The surface that the binder covered on its target, the arsenic resistance transcriptional regulator ArsR2 of a gammaproteobacterium, was largely helical, with smaller contributions from strands and loops. It offered three kinds of chemistry: greasy patches suited to buried carbon-rich side chains, polar groups open to hydrogen bonds, and charged side chains of both signs. The binder was a nanobody, a single antibody domain that reaches its target mainly through three loops, CDR1, CDR2 and CDR3. The structures and the binding outcomes described here were all computed from predicted interfaces; none was measured.

Target sequence (ArsR2): MDESLKLFKALADETRLQLILLLTHGPMCVCDLMSAIDESQPKVSRHLALLRDDNILVGERKGKWVYYELNPDLPENWTQILNIAANTHKDELLQKVSHLNTCETANPQRCN

Starting nanobody sequence: EVQLVESGGGLVQAGGSLRLSCVASGITFGNNYMAWYRQPPGNERDWVATIADDSSAEADSVKGRFTVSRDNAKNTLYLQMNSLEPEDTATYYCWDFLKQIWGQGTLVTVSS

This is the structural model for those sequences.
């Protein structure tokens, strides 16, 4: 029961829910995630750290930036719960993901 | 055992077209989130397109040129790439969220 409660507590925040569901698309860097949910870097980084500390996400620093992905070792029943949640919100999530690489700056930056 | 195998890559001149396939074994496709990523030489993997159930999105850099689709009866994910540019040169990977696995990749080289 404790591990399931950890997942549901993580999902019980609008910012963390959006971050987790975006990462069902695959690995993303912090700037992609900030752009997708239109939130400040301190807020996004804080929630990502909480999710990483709970082993829901894993992160890897590549240069200046940290790339995040959902933990590959998550139980399959958890990934099925997340897939159902992502499909429930698929139109919103797909729209948010489509704005990756469309930052208002003229640079085609991803996390550079 | 679960595997994703990409194919359809090769050398093509700018303006040309390619169709990539990603065939799954050990997975039954359905409404699972799947994506295409690409890794240009010397760079990080970039998101290209996602399909979720009956909806899809493509990165702005490829929008209008690339189309993602899926044939669940054949357990195959496709990426139709039109109007190819040298900047599209990369190794293309497919991704499945439910099993959190990548394929081995297929190389696309676009010559000017």
């Amino acid at each position: 029961m404790d591990e399931s409660l950890k997942l549901f507590k993580a999902l019980a925040d609008e910012t963390r829910l959006q971050l987790i569901l975006l990462l069902t698309h695959g690995p993303m860097c912090v700037c992609d995630l900030m752009s997708a949910i239109d939130e400040s870097q301190p807020k996004v980084s804080r929630h990502l750290a909480l999710l990483r500390d709970d082993n829901i996400l894993v992160g890897e620093r590549k240069g200046k930036w940290v790339y995040y992905e959902l933990n590959p070792d998550l139980p399959e029943n958890w990934t099925q719960i997340l897939n159902i949640a992502a499909n429930t919100h698929k139109d919103e999530l797909l729209q948010k993901v489509s704005h990756l690489n469309t930052c208002e700056t003229a640079n085609p930056q991803r996390c550079n | 055992e679960v595997q994703l195998v990409e194919s359809g890559g090769g050398l093509v001149q700018a303006g040309g077209s390619l169709r990539l396939s990603c065939v799954a074994s050990g997975i039954t496709f359905g409404n699972n989130y799947m994506a295409w990523y690409r890794q240009p030489p010397g760079n990080e993997r970039d998101w290209v397109a996602t399909i979720a159930d009956d909806s899809s999105a493509e990165a702005d850099s490829v929008k209008g040129r690339f189309t993602v689709s899926r044939d669940n009866a054949k357990n195959t994910l496709y990426l139709q790439m039109n109007s190819l540019e040298p900047e599209d040169t990369a190794t293309y990977y497919c991704w499945d969220f439910l099993k959190q696995i990548w394929g081995q990749g297929t190389l696309v080289t676009v010559s000017s």

Residues were numbered sequentially along each chain, not by an antibody scheme. In the starting model, Phe97 of CDR3 sat among the target's Thr24, Leu70, Thr79, Leu82 and Asn83, with Leu98 beside it against Gln80 and Asn83. Lys99 paired with the target's Glu76. In CDR1, Asn31 and Tyr33 lay along the helix carrying Asn83, Ala86 and Asn87, while in CDR2 Thr50 met His25, and Asp53 and Asp54 both paired with Lys90. Each variant was compared with the reference, meaning the best design so far, which was replaced only when a variant was predicted to bind better.

The first variant combined two CDR2 mutations, Ala52Pro and Ala57Asp. In the reference, Ala52 made only slight contact with the target's Asn87, Lys90 and Leu94, and Ala57 rested on Leu94. Binding after the paired change was predicted to be weaker, and the reference was kept. The model placed neither new residue with confidence, so the contacts did not explain the decline. Proline's rigidity and a charge near Leu94 were both plausible causes, but they could not be separated.

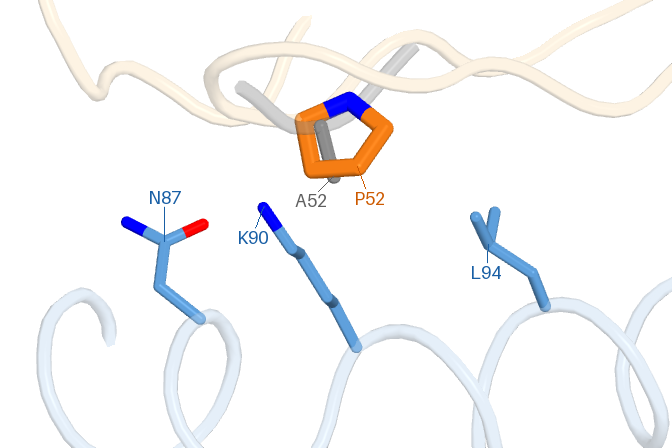
Close-up of Ala52Pro, with the old side chain in gray, the new one in orange and the target's Asn87, Lys90 and Leu94 in blue. The close-ups each come from a single predicted structure, whose polar contacts are dashed; the text follows the consensus of the predictions, so the two can differ.

The next variant joined Asp53Ser in CDR2 with Leu98Val in CDR3. Asp53 had formed a salt bridge with the target's Lys90; Leu98 had packed against Gln80 and Asn83 and hydrogen-bonded through its backbone to Thr79. Binding to the target under the two mutations was predicted to be greatly improved, and the variant became the reference. Ser53 now hydrogen-bonded to Asn87 and Lys90, while Val98 kept the Thr79 bond and added contact with Glu76. The smaller valine may have suited this surface better, but the two contributions could not be told apart.

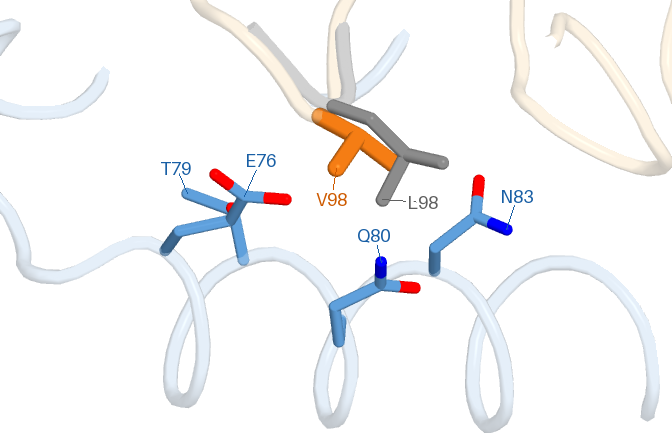
Close-up of Leu98Val with the target's Glu76, Thr79, Gln80 and Asn83.

Three mutations followed together: Tyr33Val and Met34Leu in CDR1, and Ala52Val in CDR2. Tyr33 had touched the target's Thr24, His25, Ala86 and Asn87, Met34 had no steady contact, and Ala52 had lain against Lys90. In predicted affinity, the triple variant marked an improvement over the reference and took its place. Val33 kept His25 and the backbone hydrogen bond to Asn83 but gave up Ala86, whereas Val52 reached Asn87, Lys90 and Leu94. The added hydrophobic contact of Val52 may have outweighed the loss of the tyrosine ring, though no variant isolated it.

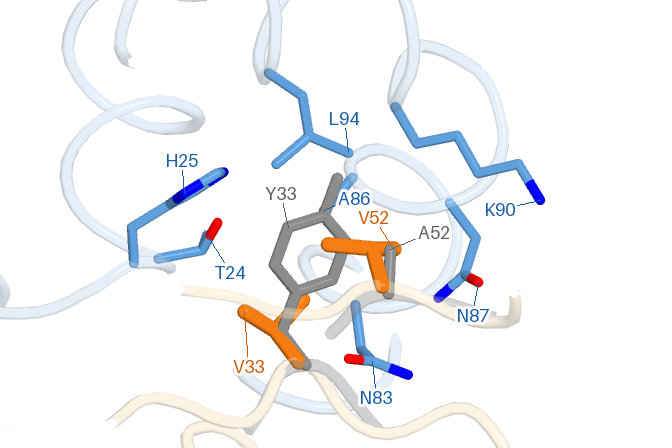
Close-up of Tyr33Val and Ala52Val with the target's Thr24, His25, Asn83, Ala86, Asn87, Lys90 and Leu94.

Thr50Ser was then tested alone. Thr50, in CDR2, had hydrogen-bonded to the target's His25 and packed against both His25 and Leu94. Binding after Thr50Ser was predicted to be stronger, and serine was carried forward. Ser50 kept the hydrogen bond and the packing on His25 but lost Leu94, while the neighbouring Val33 gained Thr24 and Tyr37 gained His25. Serine retains the hydroxyl in a smaller side chain, which probably allowed this closer fit around His25.

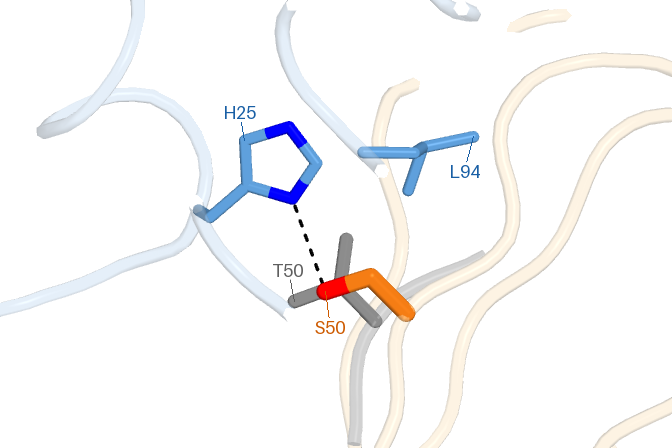
Close-up of Thr50Ser with the target's His25 and Leu94.

The next variant paired Ser53Trp in CDR2 with Phe97Tyr in CDR3. Ser53 had hydrogen-bonded to the target's Asn87, and Phe97 had filled the pocket formed by Thr24, Leu70, Thr79, Leu82 and Asn83. Binding to the target under these mutations was predicted to be severely impaired, and the reference stood. Trp53 moved to His25, and Tyr97 left the pocket altogether for Met28, Asp32 and Leu100. A bulky ring at 53 and a polar hydroxyl at 97 could each have contributed.

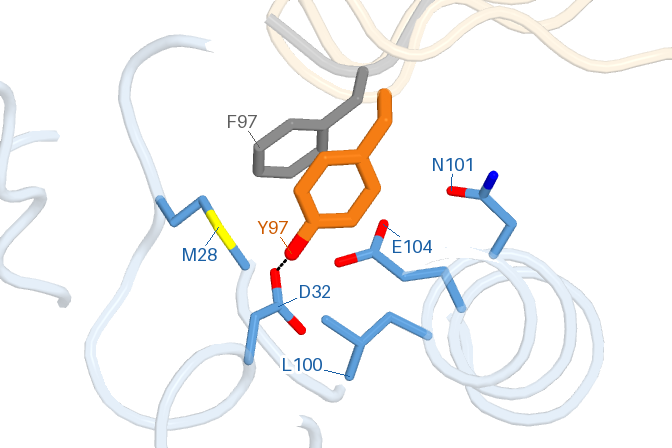
Close-up of Phe97Tyr, with the old binder laid onto the new pose and the target's Met28, Asp32, Leu100, Asn101 and Glu104 shown.

Ser55Gly, Ser56Thr and Glu58Asp were introduced together in CDR2. Ser55 had packed on the target's Lys90 and hydrogen-bonded to Asp91, while Ser56 and Glu58 had only marginal contact with Leu94 and Ser98 respectively. In predicted affinity, the triple variant showed no clear departure from the reference, which was retained. Gly55 lost both of serine's contacts and grazed Leu94 instead, Ser53 picked up packing on Lys90, and the other two positions were unchanged. This stretch of CDR2 therefore appeared to contribute little.

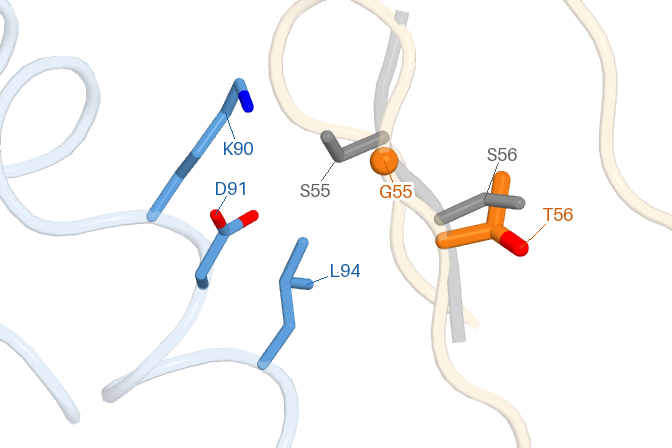
Close-up of Ser55Gly and Ser56Thr with the target's Lys90, Asp91 and Leu94.

Another triple variant carried Asn31Gln, Ser50Leu and Phe97Lys, one mutation in each CDR. Asn31 had hydrogen-bonded to the target's Asn83 and, through its backbone, to Asn83 and Asn87; Ser50 had bonded to His25; Phe97 had occupied its pocket. Binding after the three changes was predicted to be far weaker, and none was kept. No reliable placement emerged for the new residues. A charged lysine would be expected to fit poorly where phenylalanine met Leu70 and Leu82, although its share of the loss was not isolated.

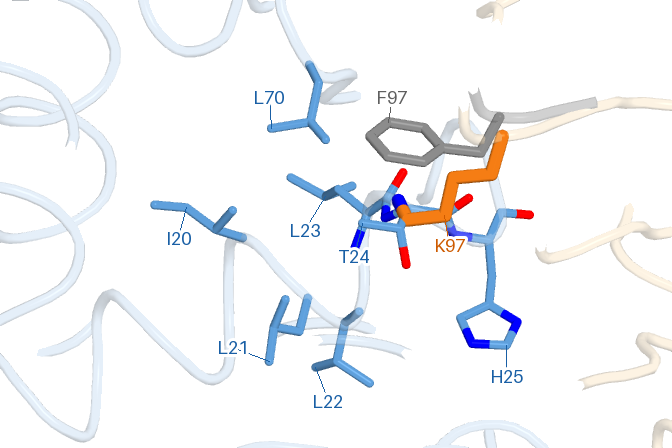
Close-up of Phe97Lys, with the variant laid onto the earlier design's pose and the target's Ile20, Leu21, Leu22, Leu23, Thr24, His25 and Leu70 shown.

Asn31Tyr, Ser50Tyr and Asp54Glu formed the next combination. Asn31 and Ser50 held the contacts just described, with the target's Asn83 and Asn87 and with His25, while Asp54 made slight contact with Lys90. Binding to the target under this combination was predicted to be severely impaired, and the reference remained in place. The binder shifted on the surface, and none of the three new residues kept a lasting contact. Two large tyrosines in place of small polar residues may have been too bulky for the original arrangement.

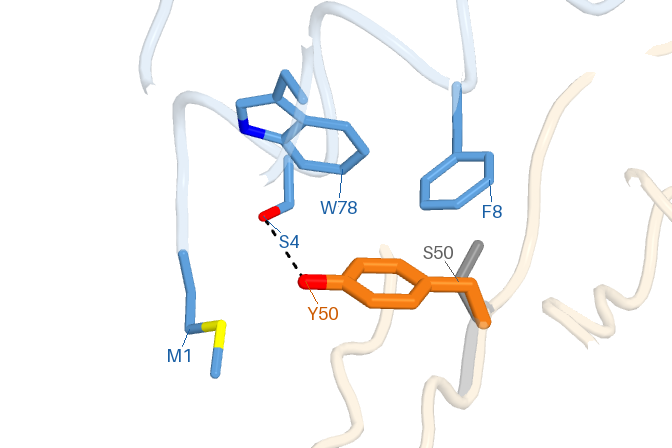
Close-up of Ser50Tyr, with the old binder laid onto the new pose and the target's Met1, Ser4, Phe8 and Trp78 shown.

Ser55Gln was examined alone. Ser55 had packed on the target's Lys90 and hydrogen-bonded to Asp91. In predicted affinity, this mutation brought no clear departure from the reference, and serine was retained. Gln55 still lay against Lys90 but lost the bond to Asp91, which suggested that this hydrogen bond added little.

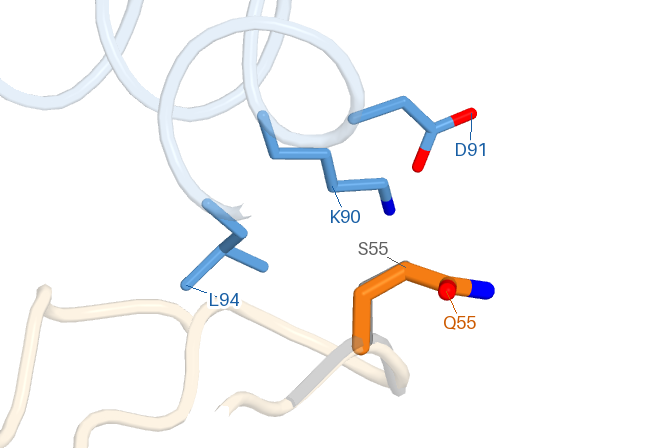
Close-up of Ser55Gln with the target's Lys90, Asp91 and Leu94.

Lys99Ser, in CDR3, removed a charged residue that had packed on the target's Glu76 and formed a salt bridge with it. Binding after Lys99Ser was predicted to be about the same, and lysine stayed in the reference. Ser99 had no steady contact with the target. The salt bridge thus seemed to contribute little overall, possibly because exposed charge pairs gain little once the cost of shedding water is paid.

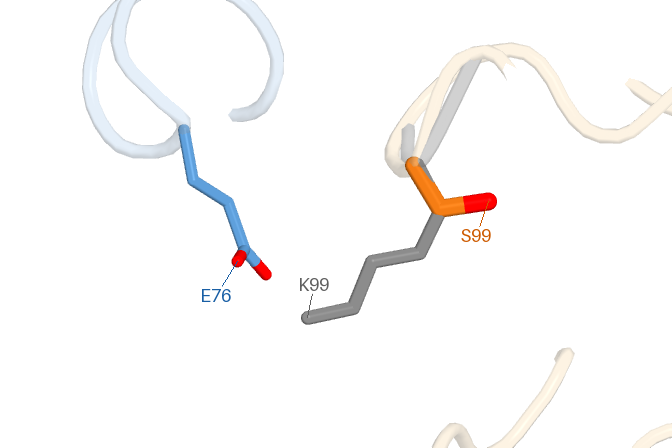
Close-up of Lys99Ser with the target's Glu76.

Ser53Arg was next combined with Lys99Leu. Ser53 had hydrogen-bonded to the target's Asn87, and Lys99 had paired with Glu76. Binding to the target under the two mutations was predicted to be severely impaired, so both were discarded. Neither new residue was placed with confidence. Since Lys99Ser had shown that the salt bridge could be lost, its absence alone was an unlikely cause; arginine at 53 would have brought positive charge near Lys90, a plausible but unisolated problem.

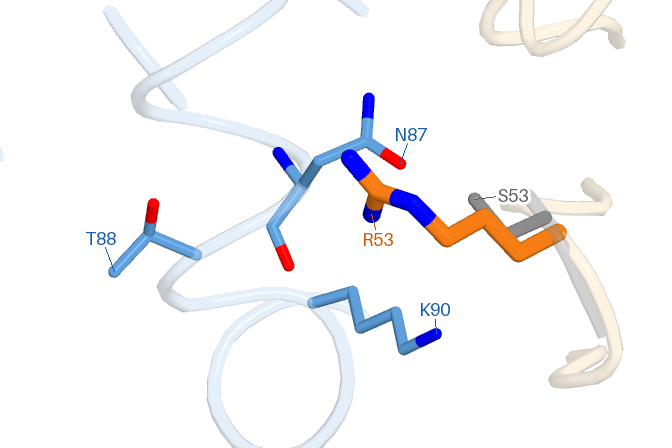
Close-up of Ser53Arg, with the variant laid onto the earlier design's pose and the target's Asn87, Thr88 and Lys90 shown.

Two CDR2 residues at the edge of the contact, Asp54 and Ser56, were changed by Asp54Ile and Ser56Gln. Asp54 had made slight contact with the target's Lys90, and Ser56 with Leu94. In predicted affinity, the double variant marked a large decline from the reference, which was kept. The new residues had no dependable placement, and the slight contacts lost did not account for so large an effect.

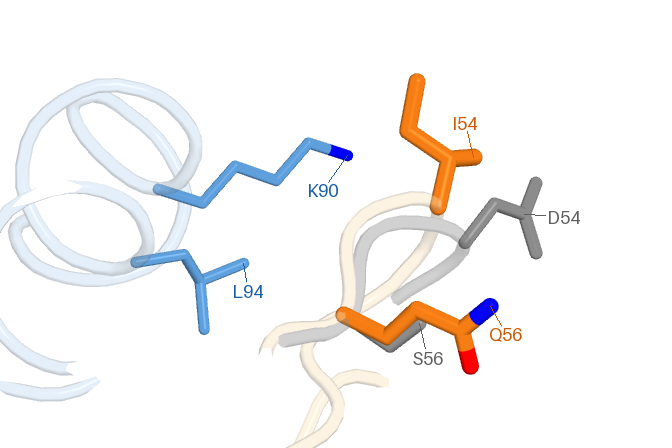
Close-up of Asp54Ile and Ser56Gln, with the variant laid onto the earlier design's pose and the target's Lys90 and Leu94 shown.

The following variant carried Val33Lys, Trp95Met and Phe97Trp. Val33 had touched the target's Thr24 and His25, Trp95 had packed on Gly26 and hydrogen-bonded to the backbone of Thr24, and Phe97 had filled its pocket. Binding after these changes was predicted to be far weaker, and the reference was unchanged. The binder shifted: Lys33 bonded to the backbone of Thr24, Met95 moved to Pro72, and Trp97 spread over Leu70, Pro72, Leu74, Thr79 and Leu82. Trp97 still found greasy partners, so the number of its contacts did not explain the loss.

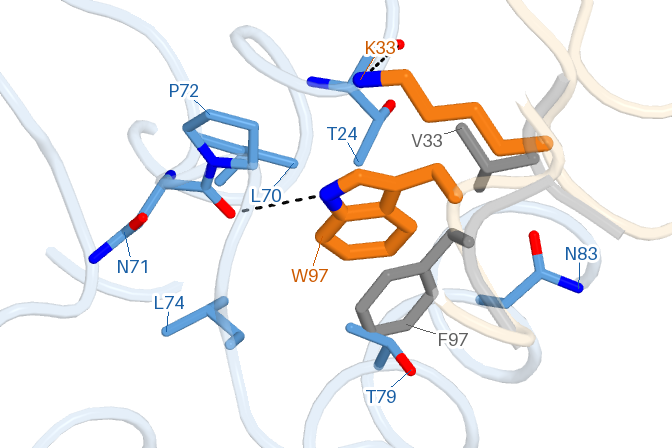
Close-up of Phe97Trp and Val33Lys, with the old binder laid onto the new pose and the target's Thr24, Leu70, Asn71, Pro72, Leu74, Thr79 and Asn83 shown.

Val33Ser and Ser56Phe were tested together. Val33 had packed on the target's Thr24 and His25, and Ser56 had sat at the edge near Leu94. Binding to the target under this pair was predicted to be severely impaired, and neither mutation was adopted. Ser33 hydrogen-bonded to Asn83 but lost the packing on Thr24 and His25, and Asn31 lost its side-chain bond to Asn83; Phe56 still only grazed Leu94. Replacing a hydrophobic side chain with a polar one at 33 was a likely contributor.

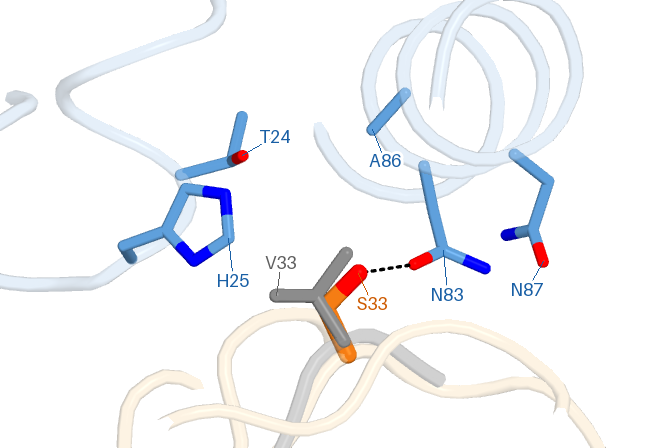
Close-up of Val33Ser with the target's Thr24, His25, Asn83, Ala86 and Asn87.

Three CDR2 mutations came next: Ser50Arg, Ser56Met and Ala57Asp. Ser50 had hydrogen-bonded to the target's His25, Ser56 had lain near Leu94, and Ala57 had packed on Leu94. In predicted affinity, the combination marked a large decline from the reference, which stood. Arg50 still packed on His25 but no longer hydrogen-bonded to it, and Val33 and Tyr37 lost contacts nearby, while Asp57 remained on Leu94. The size and charge of arginine probably disturbed the region around His25, though the other mutations may have contributed.

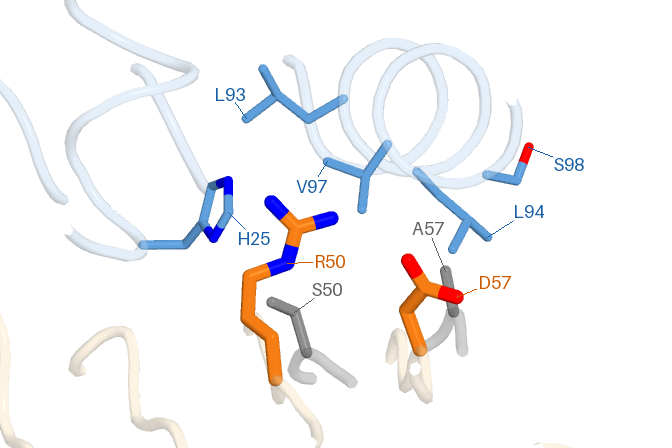
Close-up of Ser50Arg and Ala57Asp with the target's His25, Leu93, Leu94, Val97 and Ser98.

Asp54Asn was then made alone, at a CDR2 position with slight contact to the target's Lys90. Binding after Asp54Asn was predicted to be about the same, and aspartate was kept. Asn54 gained a hydrogen bond to Lys90, yet neither this gain nor the loss of negative charge changed the prediction appreciably.

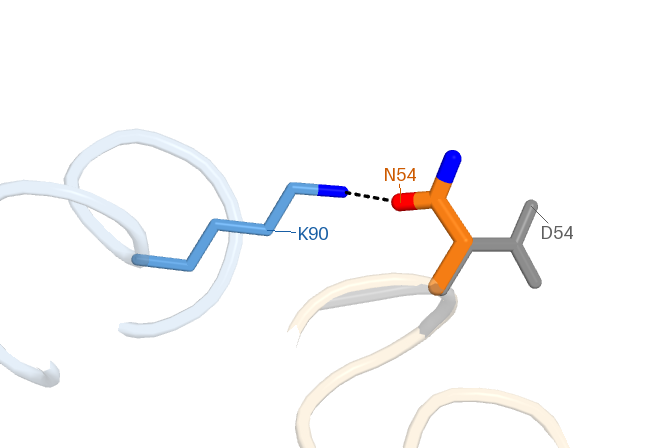
Close-up of Asp54Asn with the target's Lys90.

Ser56Asp was likewise a single mutation, at the CDR2 residue bordering the target's Leu94. Binding to the target under Ser56Asp was predicted to be preserved, with no clear difference, and the reference was not replaced. Asp56 made the same marginal contact as serine, consistent with a side chain largely outside the interface.

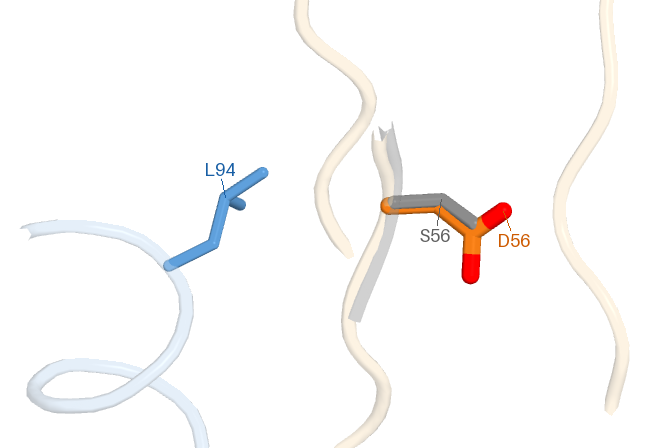
Close-up of Ser56Asp with the target's Leu94.

Val33Tyr, Ser50Thr and Ser53Asp restored the starting residues at three positions. Val33 had packed on the target's Thr24 and His25, Ser50 had hydrogen-bonded to His25, and Ser53 to Asn87. In predicted affinity, the triple variant marked a large decline from the reference, which was retained. Tyr33 recovered its contacts with Ala86 and Asp53 its salt bridge with Lys90, but Thr50 lacked the hydrogen bond to His25, and Asn31 and Tyr37 lost bonds as well. The regained contacts evidently did not compensate in the prediction.

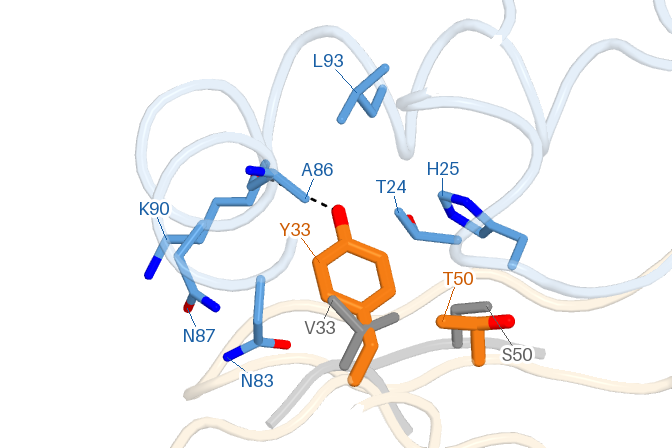
Close-up of Val33Tyr and Ser50Thr with the target's Thr24, His25, Asn83, Ala86, Asn87, Lys90 and Leu93.

Phe97Trp was also combined with Val98Gln in CDR3. Phe97 had filled the pocket between the target's Thr24, Leu70, Thr79, Leu82 and Asn83; Val98 had packed on Glu76, Gln80 and Asn83. Binding after the two mutations was predicted to be weaker, and the reference was kept. Trp97 held every pocket contact and added a hydrogen bond to the backbone of Thr79, while Gln98 bonded to Thr79 but lost Glu76 and Asn83. Exchanging hydrophobic valine for polar glutamine may have contributed, but the larger ring at 97 could not be excluded.

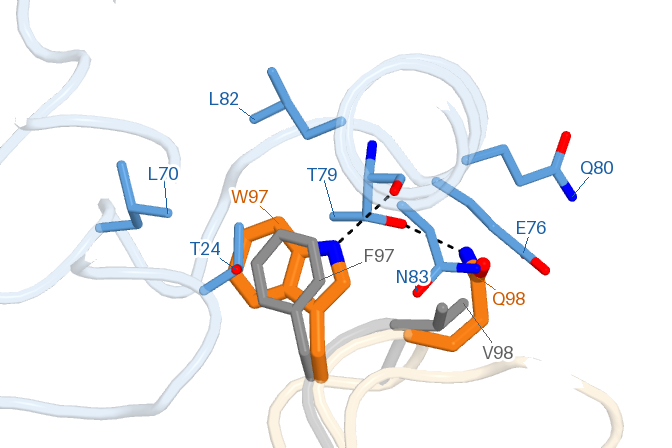
Close-up of Phe97Trp and Val98Gln with the target's Thr24, Leu70, Glu76, Thr79, Gln80, Leu82 and Asn83.

The best design overall was therefore the reference established by Thr50Ser. It differed from the starting nanobody by Tyr33Val, Met34Leu, Thr50Ser, Ala52Val, Asp53Ser and Leu98Val, and its predicted binding was far stronger than that of the start.

Final nanobody sequence: EVQLVESGGGLVQAGGSLRLSCVASGITFGNNVLAWYRQPPGNERDWVASIVSDSSAEADSVKGRFTVSRDNAKNTLYLQMNSLEPEDTATYYCWDFVKQIWGQGTLVTVSS

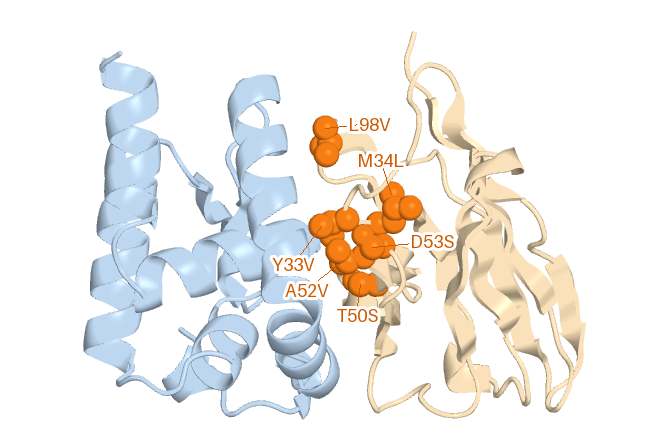
The whole final complex, with the target in pale blue, the binder in pale orange and the side chains that differ from the start as orange spheres.

Taken together, the predictions favored a binder that met this target with a compact, mostly hydrophobic core and small polar residues around it. At position 97, phenylalanine was favored in the pocket lined by the target's Leu70, Thr79 and Leu82; tyrosine, lysine and tryptophan appeared only in weaker variants, always with other mutations. Beside it, valine at 98 was favored against Gln80 and Asn83. Valine at 33 and at 52 suited the surface running from His25 to Leu94, and lysine, serine or tyrosine at 33 accompanied large declines.

Position 50 called for a small side chain able to hydrogen-bond to His25. Serine over threonine was the clearest lesson, because that mutation improved the prediction alone; leucine, tyrosine and arginine occurred only in much weaker combinations. Asparagine at 31 and serine at 53 were favored near Asn83 and Asn87, with bulky or charged replacements best avoided, though none was tested singly. The periphery was more tolerant: Ser55Gln, Ser56Asp, Asp54Asn and Lys99Ser each left the prediction about the same. That tolerance had limits, since isoleucine at 54 and leucine at 99 appeared in much weaker pairs. Salt bridges to Lys90 and Glu76 thus appeared less valuable than a close fit around His25 and the pocket holding Phe97.